# Mutations in a minibinder against a Clostridium transglycosylase

The starting design is a 63-residue, three-helix minibinder modelled against a Clostridium transglycosylase, of which the sequence here may be one domain.

Target sequence: MATIKYKVIKCDECNHEFKLKPKIMKVKTINNQINSESVDRHYFLCPKCKHRYVVMYQDQKIKDNLKSMELIRQKASELKVNDIRYERLALEHNKLKQQNLNQSRAYKRVYGS

Starting binder sequence: QEEEDFAAFVRMAAKYGRDLASIVRDFYKEEGGKSPALKGVIDLLEEFAKRSPEEILAELEED

This is the structural model for those sequences.
Amino acid sequence: MATIKYKVIKCDECNHEFKLKPKIMKVKTINNQINSESVDRHYFLCPKCKHRYVVMYQDQKIKDNLKSMELIRQKASELKVNDIRYERLALEHNKLKQQNLNQSRAYKRVYGS
Amino acid sequence: QEEEDFAAFVRMAAKYGRDLASIVRDFYKEEGGKSPALKGVIDLLEEFAKRSPEEILAELEED
């Protein structure tokens, strides 16, 4: 199965239907990449009414946490059933998820949705 | 520029899509839990998480 089926979605604002193809995704870097505080806004626009839909904000810490979460998933996948390390890995994964969620909320308040 | 934005999104979605979808879902429950557009984003991220970046990019390069 090599073909990706893109779902037709409906704009919340004008009800225009369009395919959510990855090619419509845009990234805007809000802060300069002079340091680790560079923030990327991933978003798309309704092709008819241009309403902006922010998908996510990314900074270096969020990216690092995502990498750690993926490594935790990989480590967990190597464990046998009922391994006592599952609980600790799940707690670490959730902690990183909560950090990213809190940071994403902060960015949305500052830079908009 | 748009090809770089597109590739950046695809790489993030392919590599971290399941965790991204989970975070975006929790994020948007509070703000847009009734938005078909945001639901579509979550579904797209979950779909990309099933594929490698190479498979996604090959699909998008049109015949």

Helix 1 has the longest stretch of interface. Its F9, Y16 and L20 cover a hydrophobic surface around target M25, M56 and L66, while its acidic residues pair with target R73, K97, R105 and K108. Helix 2 sets V41 against target L20, F44 and V55, and helix 3 lies beside the target's N-terminal loop. All structures and outcomes here are computed predictions, and real binding may differ.

Variant 1. F6W in helix 1, P36S in helix 2 and L60A in helix 3 together outperform the starting design in silico. Binder W6 rests on target P22 and K23, as the phenylalanine did. Where proline only grazed the target, S36 hydrogen bonds to the backbone of target K10 and, through its own backbone, to target D12. Serine supplies a hydroxyl and a backbone NH that proline lacks. A60 gives up the leucine's packing against target Y6 and P22. The new hydrogen bonds may help, but no mutation is isolated. This variant becomes the baseline, the best design so far, on which further mutations are made.

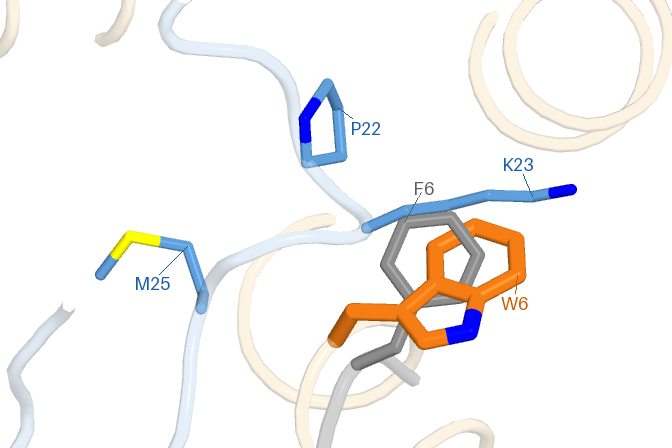
Binder mutation F6W, with the old side chain in gray, the new one in orange, and target P22, K23 and M25 in blue. In every panel, a dashed line is a polar contact in that particular model; the text goes by what most predictions agree on, which may be fewer bonds.

Variant 2. S22D, in helix 1, comes out level with the baseline in the prediction. The serine only brushed target K97 and L101, whereas the aspartate forms a salt bridge with K97. Exposed ion pairs often return little more than the cost of shedding water, which may apply here. The baseline is unchanged.

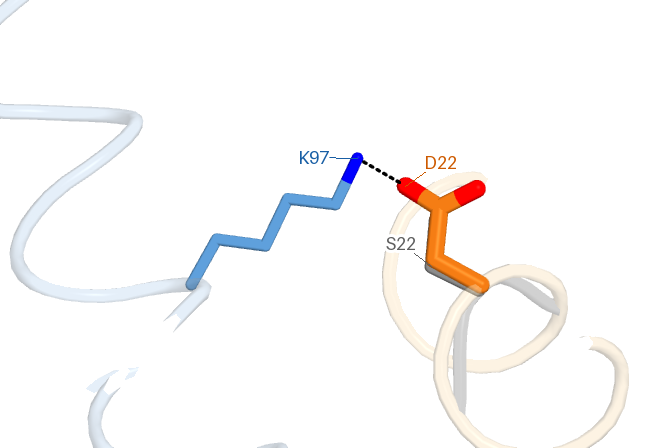
Binder mutation S22D beside target K97.

Variant 3. E55I, E59F and A60D, all in helix 3, give a predicted loss. I55 makes no lasting contact where the glutamate grazed target A2. F59 keeps the packing on target K5 and adds M1, while D60 stays at the fringe of target P22 and K23. Removing an acid beside a lysine or exposing hydrophobic side chains could be costly, but the effects cannot be separated. None is kept.

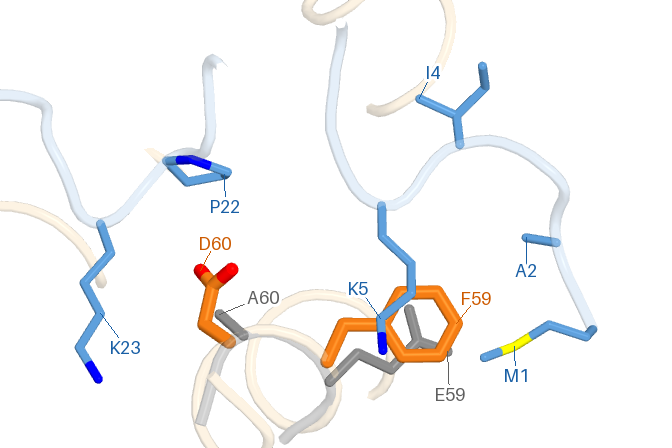
Binder mutations E59F and A60D with target M1, K5, P22 and K23.

Variant 4. Combining S22E, G40Y and A60G makes no appreciable difference in silico. E22 pairs with target K97, as aspartate did. In helix 2, Y40 covers target Y6, K7, I9 and L20, which glycine could hardly reach, and hydrogen bonds to the K7 backbone. G60 remains marginal. However, binder V41 and D43 lose their packing on target L20 and K7 respectively, so the ring may simply trade old contacts for new. The baseline stands.

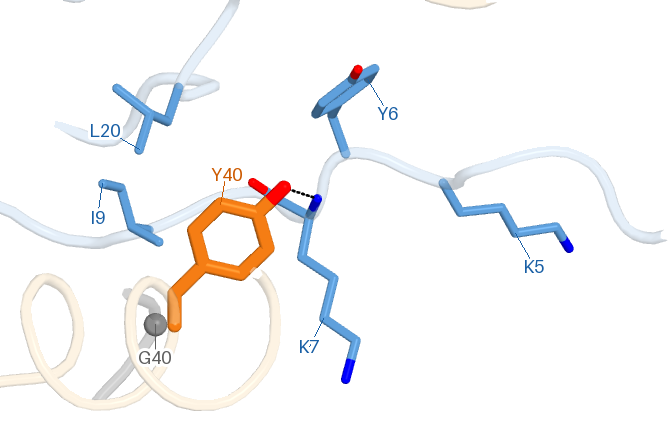
Binder mutation G40Y among target Y6, K7, I9 and L20.

Variant 5. E59R, in helix 3, comes out ahead in the prediction. The glutamate lay against target K5, whereas the arginine lies against I4. Its longer side chain may fit this loop better, although the interface also shifts elsewhere: binder M12 reaches target Q58, and binder E31 loses its salt bridge to target K108. E59R joins the baseline.

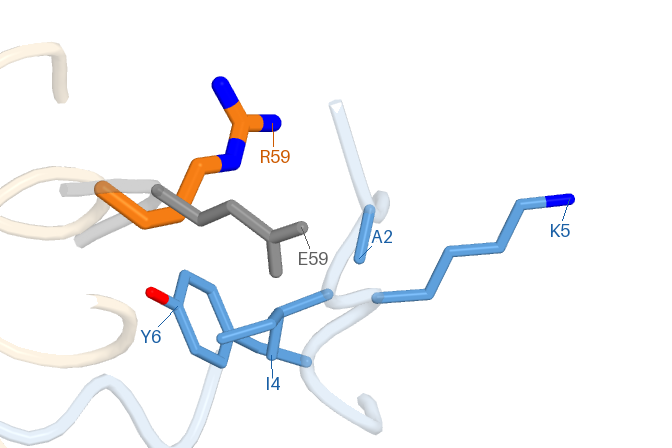
Binder mutation E59R beside target A2, I4, K5 and Y6.

Variant 6. S22D, I23V and F27Q, all in helix 1, yield a predicted gain. D22 replaces a hydrogen bond to target K97 with a salt bridge, and binder D26 switches its pairing from K97 to target R105. V23 sits on target L101 where isoleucine met N100. Q27 exchanges the ring's broad packing over target L101, S104, R105 and K108 for a hydrogen bond and packing with K108, and an amide may suit this charged surface. Farther away, binder R59 gains a hydrogen bond to the backbone of target I4. Since S22D alone was neutral earlier, the other mutations or the combination probably matter. All three enter the baseline.

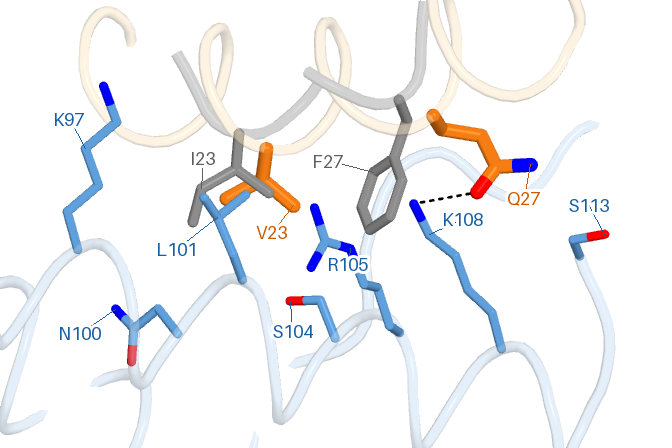
Binder mutations F27Q and I23V with target N100, L101, S104, R105 and K108.

Variant 7. With W6Y, D22W and R59I, the design underperforms the baseline in silico. The new tyrosine touches target P22 as well as K23. W22 stays against target K97 but has no charge to pair with it. I59 meets target T3, losing the arginine's backbone hydrogen bond and its packing on target I4 and Y6. The lost polar contacts are plausible causes, though none is tested alone. The mutations are dropped.

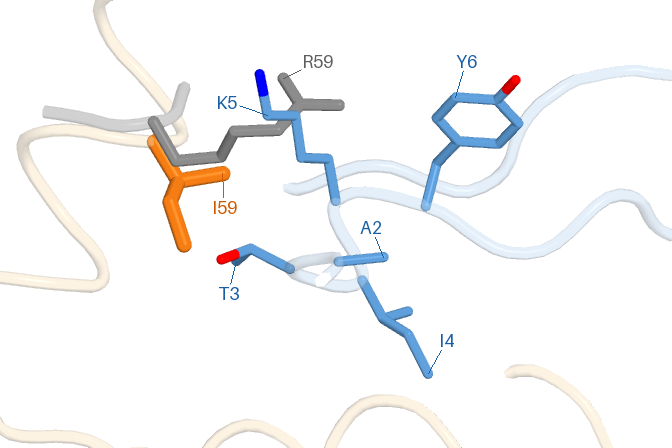
Binder mutation R59I beside target T3, I4 and Y6.

Variant 8. Q27M, in helix 1, comes out behind in the prediction. Methionine still lies against target K108 but loses the glutamine's hydrogen bond to it. Because the side chains are similar in size, this suggests that the site prefers a good hydrogen-bond acceptor. A regained salt bridge between binder E31 and target K108 apparently does not compensate, and Q27 stays.

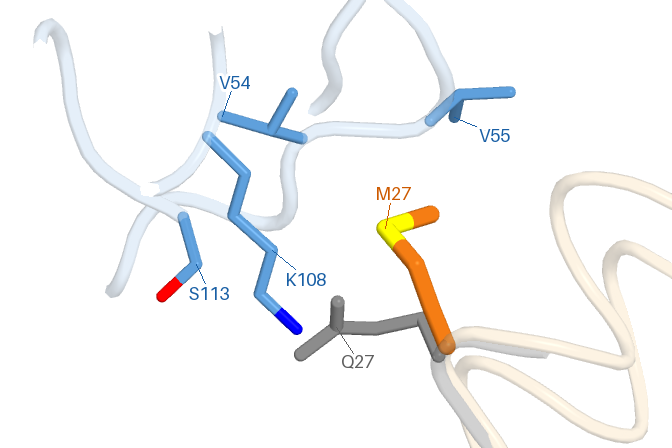
Binder mutation Q27M with target V54, V55, K108 and S113.

Variant 9. D19P, V41Y and R59F, one in each helix, produce a large predicted loss. P19 forfeits the salt bridge to target R73, and proline may distort helix 1, where binder D5 loses its hold on target K26 and V27. Y41 keeps the valine's hydrophobic partners and adds target M25. F59 covers target I4, Y6 and P22 without the backbone hydrogen bond. Extra packing seems not to offset the lost polar contacts, and the baseline is retained.

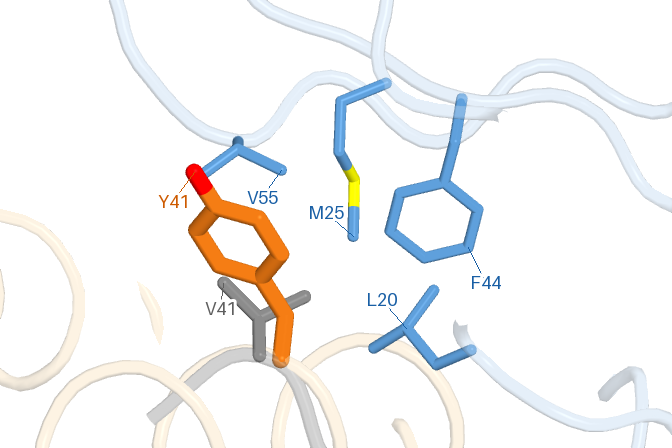
Binder mutation V41Y among target L20, M25, F44 and V55.

Variant 10. W6F, which restores the starting residue in helix 1, falls far behind in the prediction. The local contacts do not explain this, since phenylalanine keeps target K23 and adds P22. Elsewhere, binder R59 loses its hydrogen bond to target I4 and packing on Y6, bonding to the A2 backbone instead, and binder A60 leaves target K23. The larger indole may help position helix 3 indirectly. W6 remains.

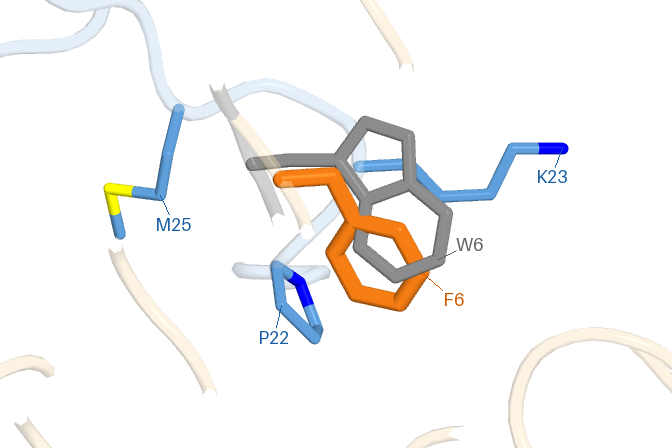
Binder mutation W6F beside target P22, K23 and M25.

Variant 11. R59K underperforms by a wide margin in silico. Lysine leaves target I4 and Y6 for T3 and K5, where it sits near another positive charge, and the backbone hydrogen bond disappears. Charge alone therefore seems insufficient at this helix 3 position. The reach and hydrogen-bonding geometry of arginine's flat guanidinium group probably matter, and R59 is kept.

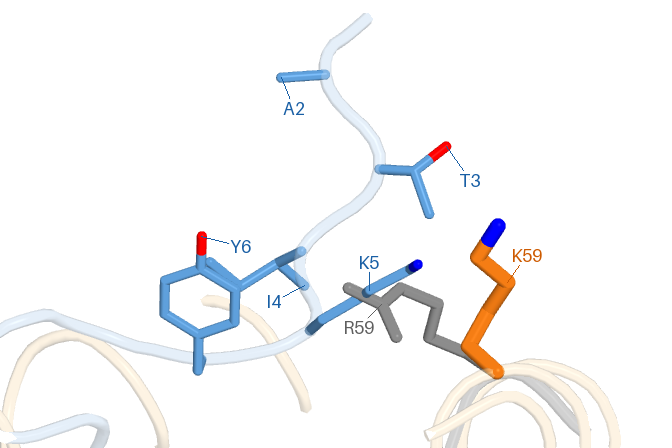
Binder mutation R59K with target T3, I4, K5 and Y6.

Variant 12. W6F, V41A and R59E together give a predicted loss. F6 lies on target P22 and M25 instead of K23. The small A41 retains target F44 but not L20 or V55, and E59 scarcely reaches the target's N-terminal loop. Each could contribute, yet the loss is smaller than for W6F alone, so the effects do not simply add. The baseline holds.

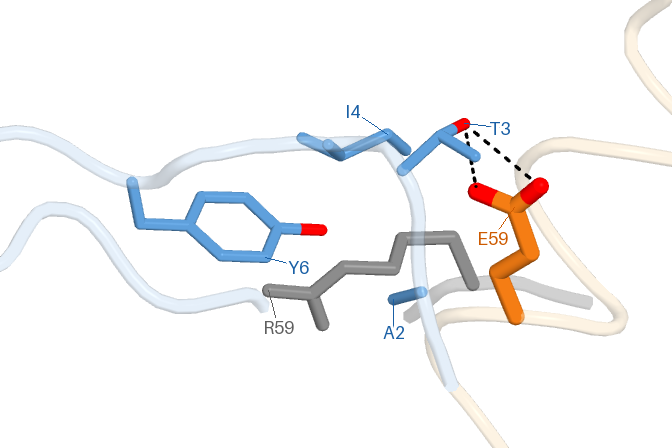
Binder mutation R59E beside target A2, T3, I4 and Y6.

Variant 13. The combination of W6F, F9Y and V41A comes out far behind in the prediction. F6 contacts target P22 and K23, nearby Y9 keeps target M25 but exchanges M56 for P22, and A41 holds only target V55. Thinner hydrophobic packing may contribute, but W6F alone gives a similarly large loss, so the cost of the other two is unknown. None is carried forward.

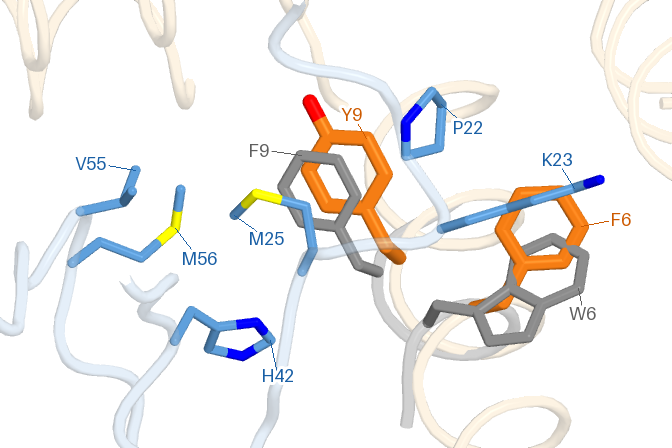
Binder mutations F9Y and W6F with target P22, K23, M25 and M56.

Variant 14. E2Q and V24A in helix 1, with F48Y in helix 2, bring a steep predicted loss. Neutral Q2 loses the salt bridge to target K26, and A24 loses a faint contact with target V55. Y48 hydrogen bonds to the backbone of target K5 but no longer rests on Y6. Binder R59 also loses its hydrogen bond to target I4, so the added hydroxyl may disturb the fit along this loop, although its effect is not isolated. The variant is discarded.

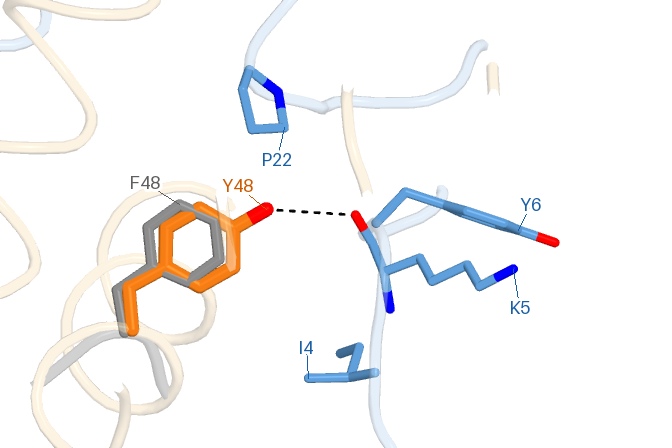
Binder mutation F48Y among target I4, K5, Y6 and P22.

Variant 15. With V23L, R59N and E61M, the design strongly underperforms in silico. L23 adds target N100 to the contact with L101, while binder Q27 loses its hydrogen bond to target K108. In helix 3, the short N59 touches target T3 instead of I4 and Y6, and M61 gives up the salt bridge to target K23 without finding a new partner. A looser helix 3 is one plausible explanation. The baseline is unchanged.

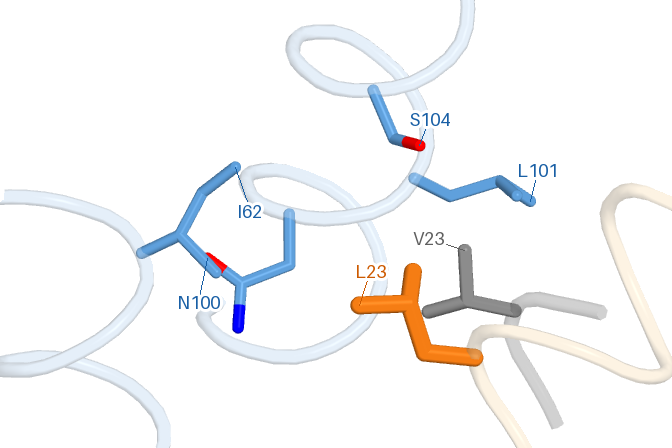
Binder mutation V23L with target I62, N100, L101 and S104.

Variant 16. R51Y, in the loop between helices 2 and 3, performs on a par with the baseline in silico. Tyrosine preserves the arginine's packing on target I4 and adds A2, suggesting that this position does not require a charge. The mutation is not adopted.

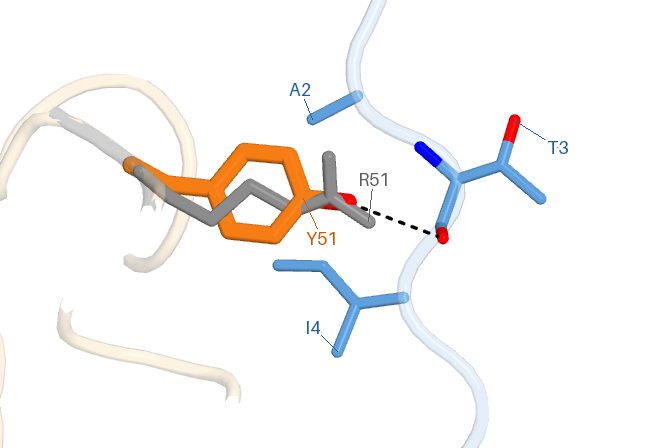
Binder mutation R51Y beside target A2, T3 and I4.

The best design overall is variant 6, which carries F6W, S22D, I23V, F27Q, P36S, E59R and L60A. It comes out far ahead of the starting design in the prediction, and its interface is modelled with confidence.

Final binder sequence: QEEEDWAAFVRMAAKYGRDLADVVRDQYKEEGGKSSALKGVIDLLEEFAKRSPEEILARAEED

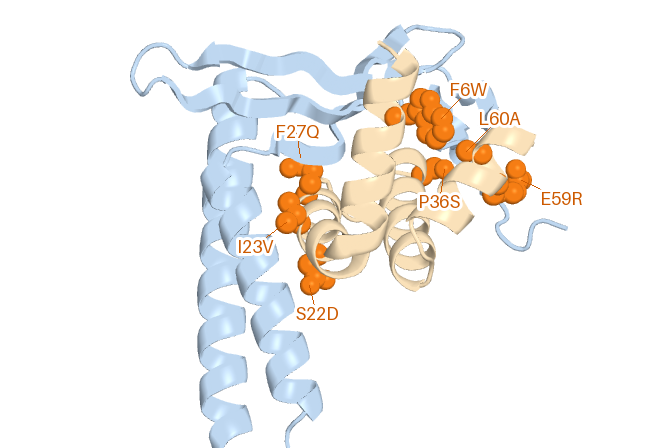
The final complex, with the target in pale blue, the binder in pale orange and side chains that differ from the start as orange spheres.

Against this target, the predictions favor a hydrophobic center bordered by specific polar contacts. Single mutations give the clearest evidence at three binder positions: tryptophan over phenylalanine at 6, against target K23; glutamine over methionine at 27, hydrogen bonding to target K108; and arginine over lysine or glutamate at 59, along target I4 and Y6.

The modelled contacts suggest the rest. Binder F9, M12, Y16 and L20 provide nonpolar surface for target M25, M56 and L66, while binder V41, L44 and F48 do so for target Y6, L20, P22, F44 and V55. Acidic side chains at binder positions 2, 19, 22, 26, 43 and 61 complement the target's lysines and arginines, and binder S36 hydrogen bonds to target K10 and D12.

The predictions disfavor replacing binder W6, Q27 or R59, even with the similar residues tried. Proline within helix 1, alanine at 41, tyrosine at 48 and removal of the acids at 2 or 61 also warrant caution, though each appears only alongside other mutations. Added contacts alone, as at binder positions 22, 40 and 51, do not ensure a predicted gain.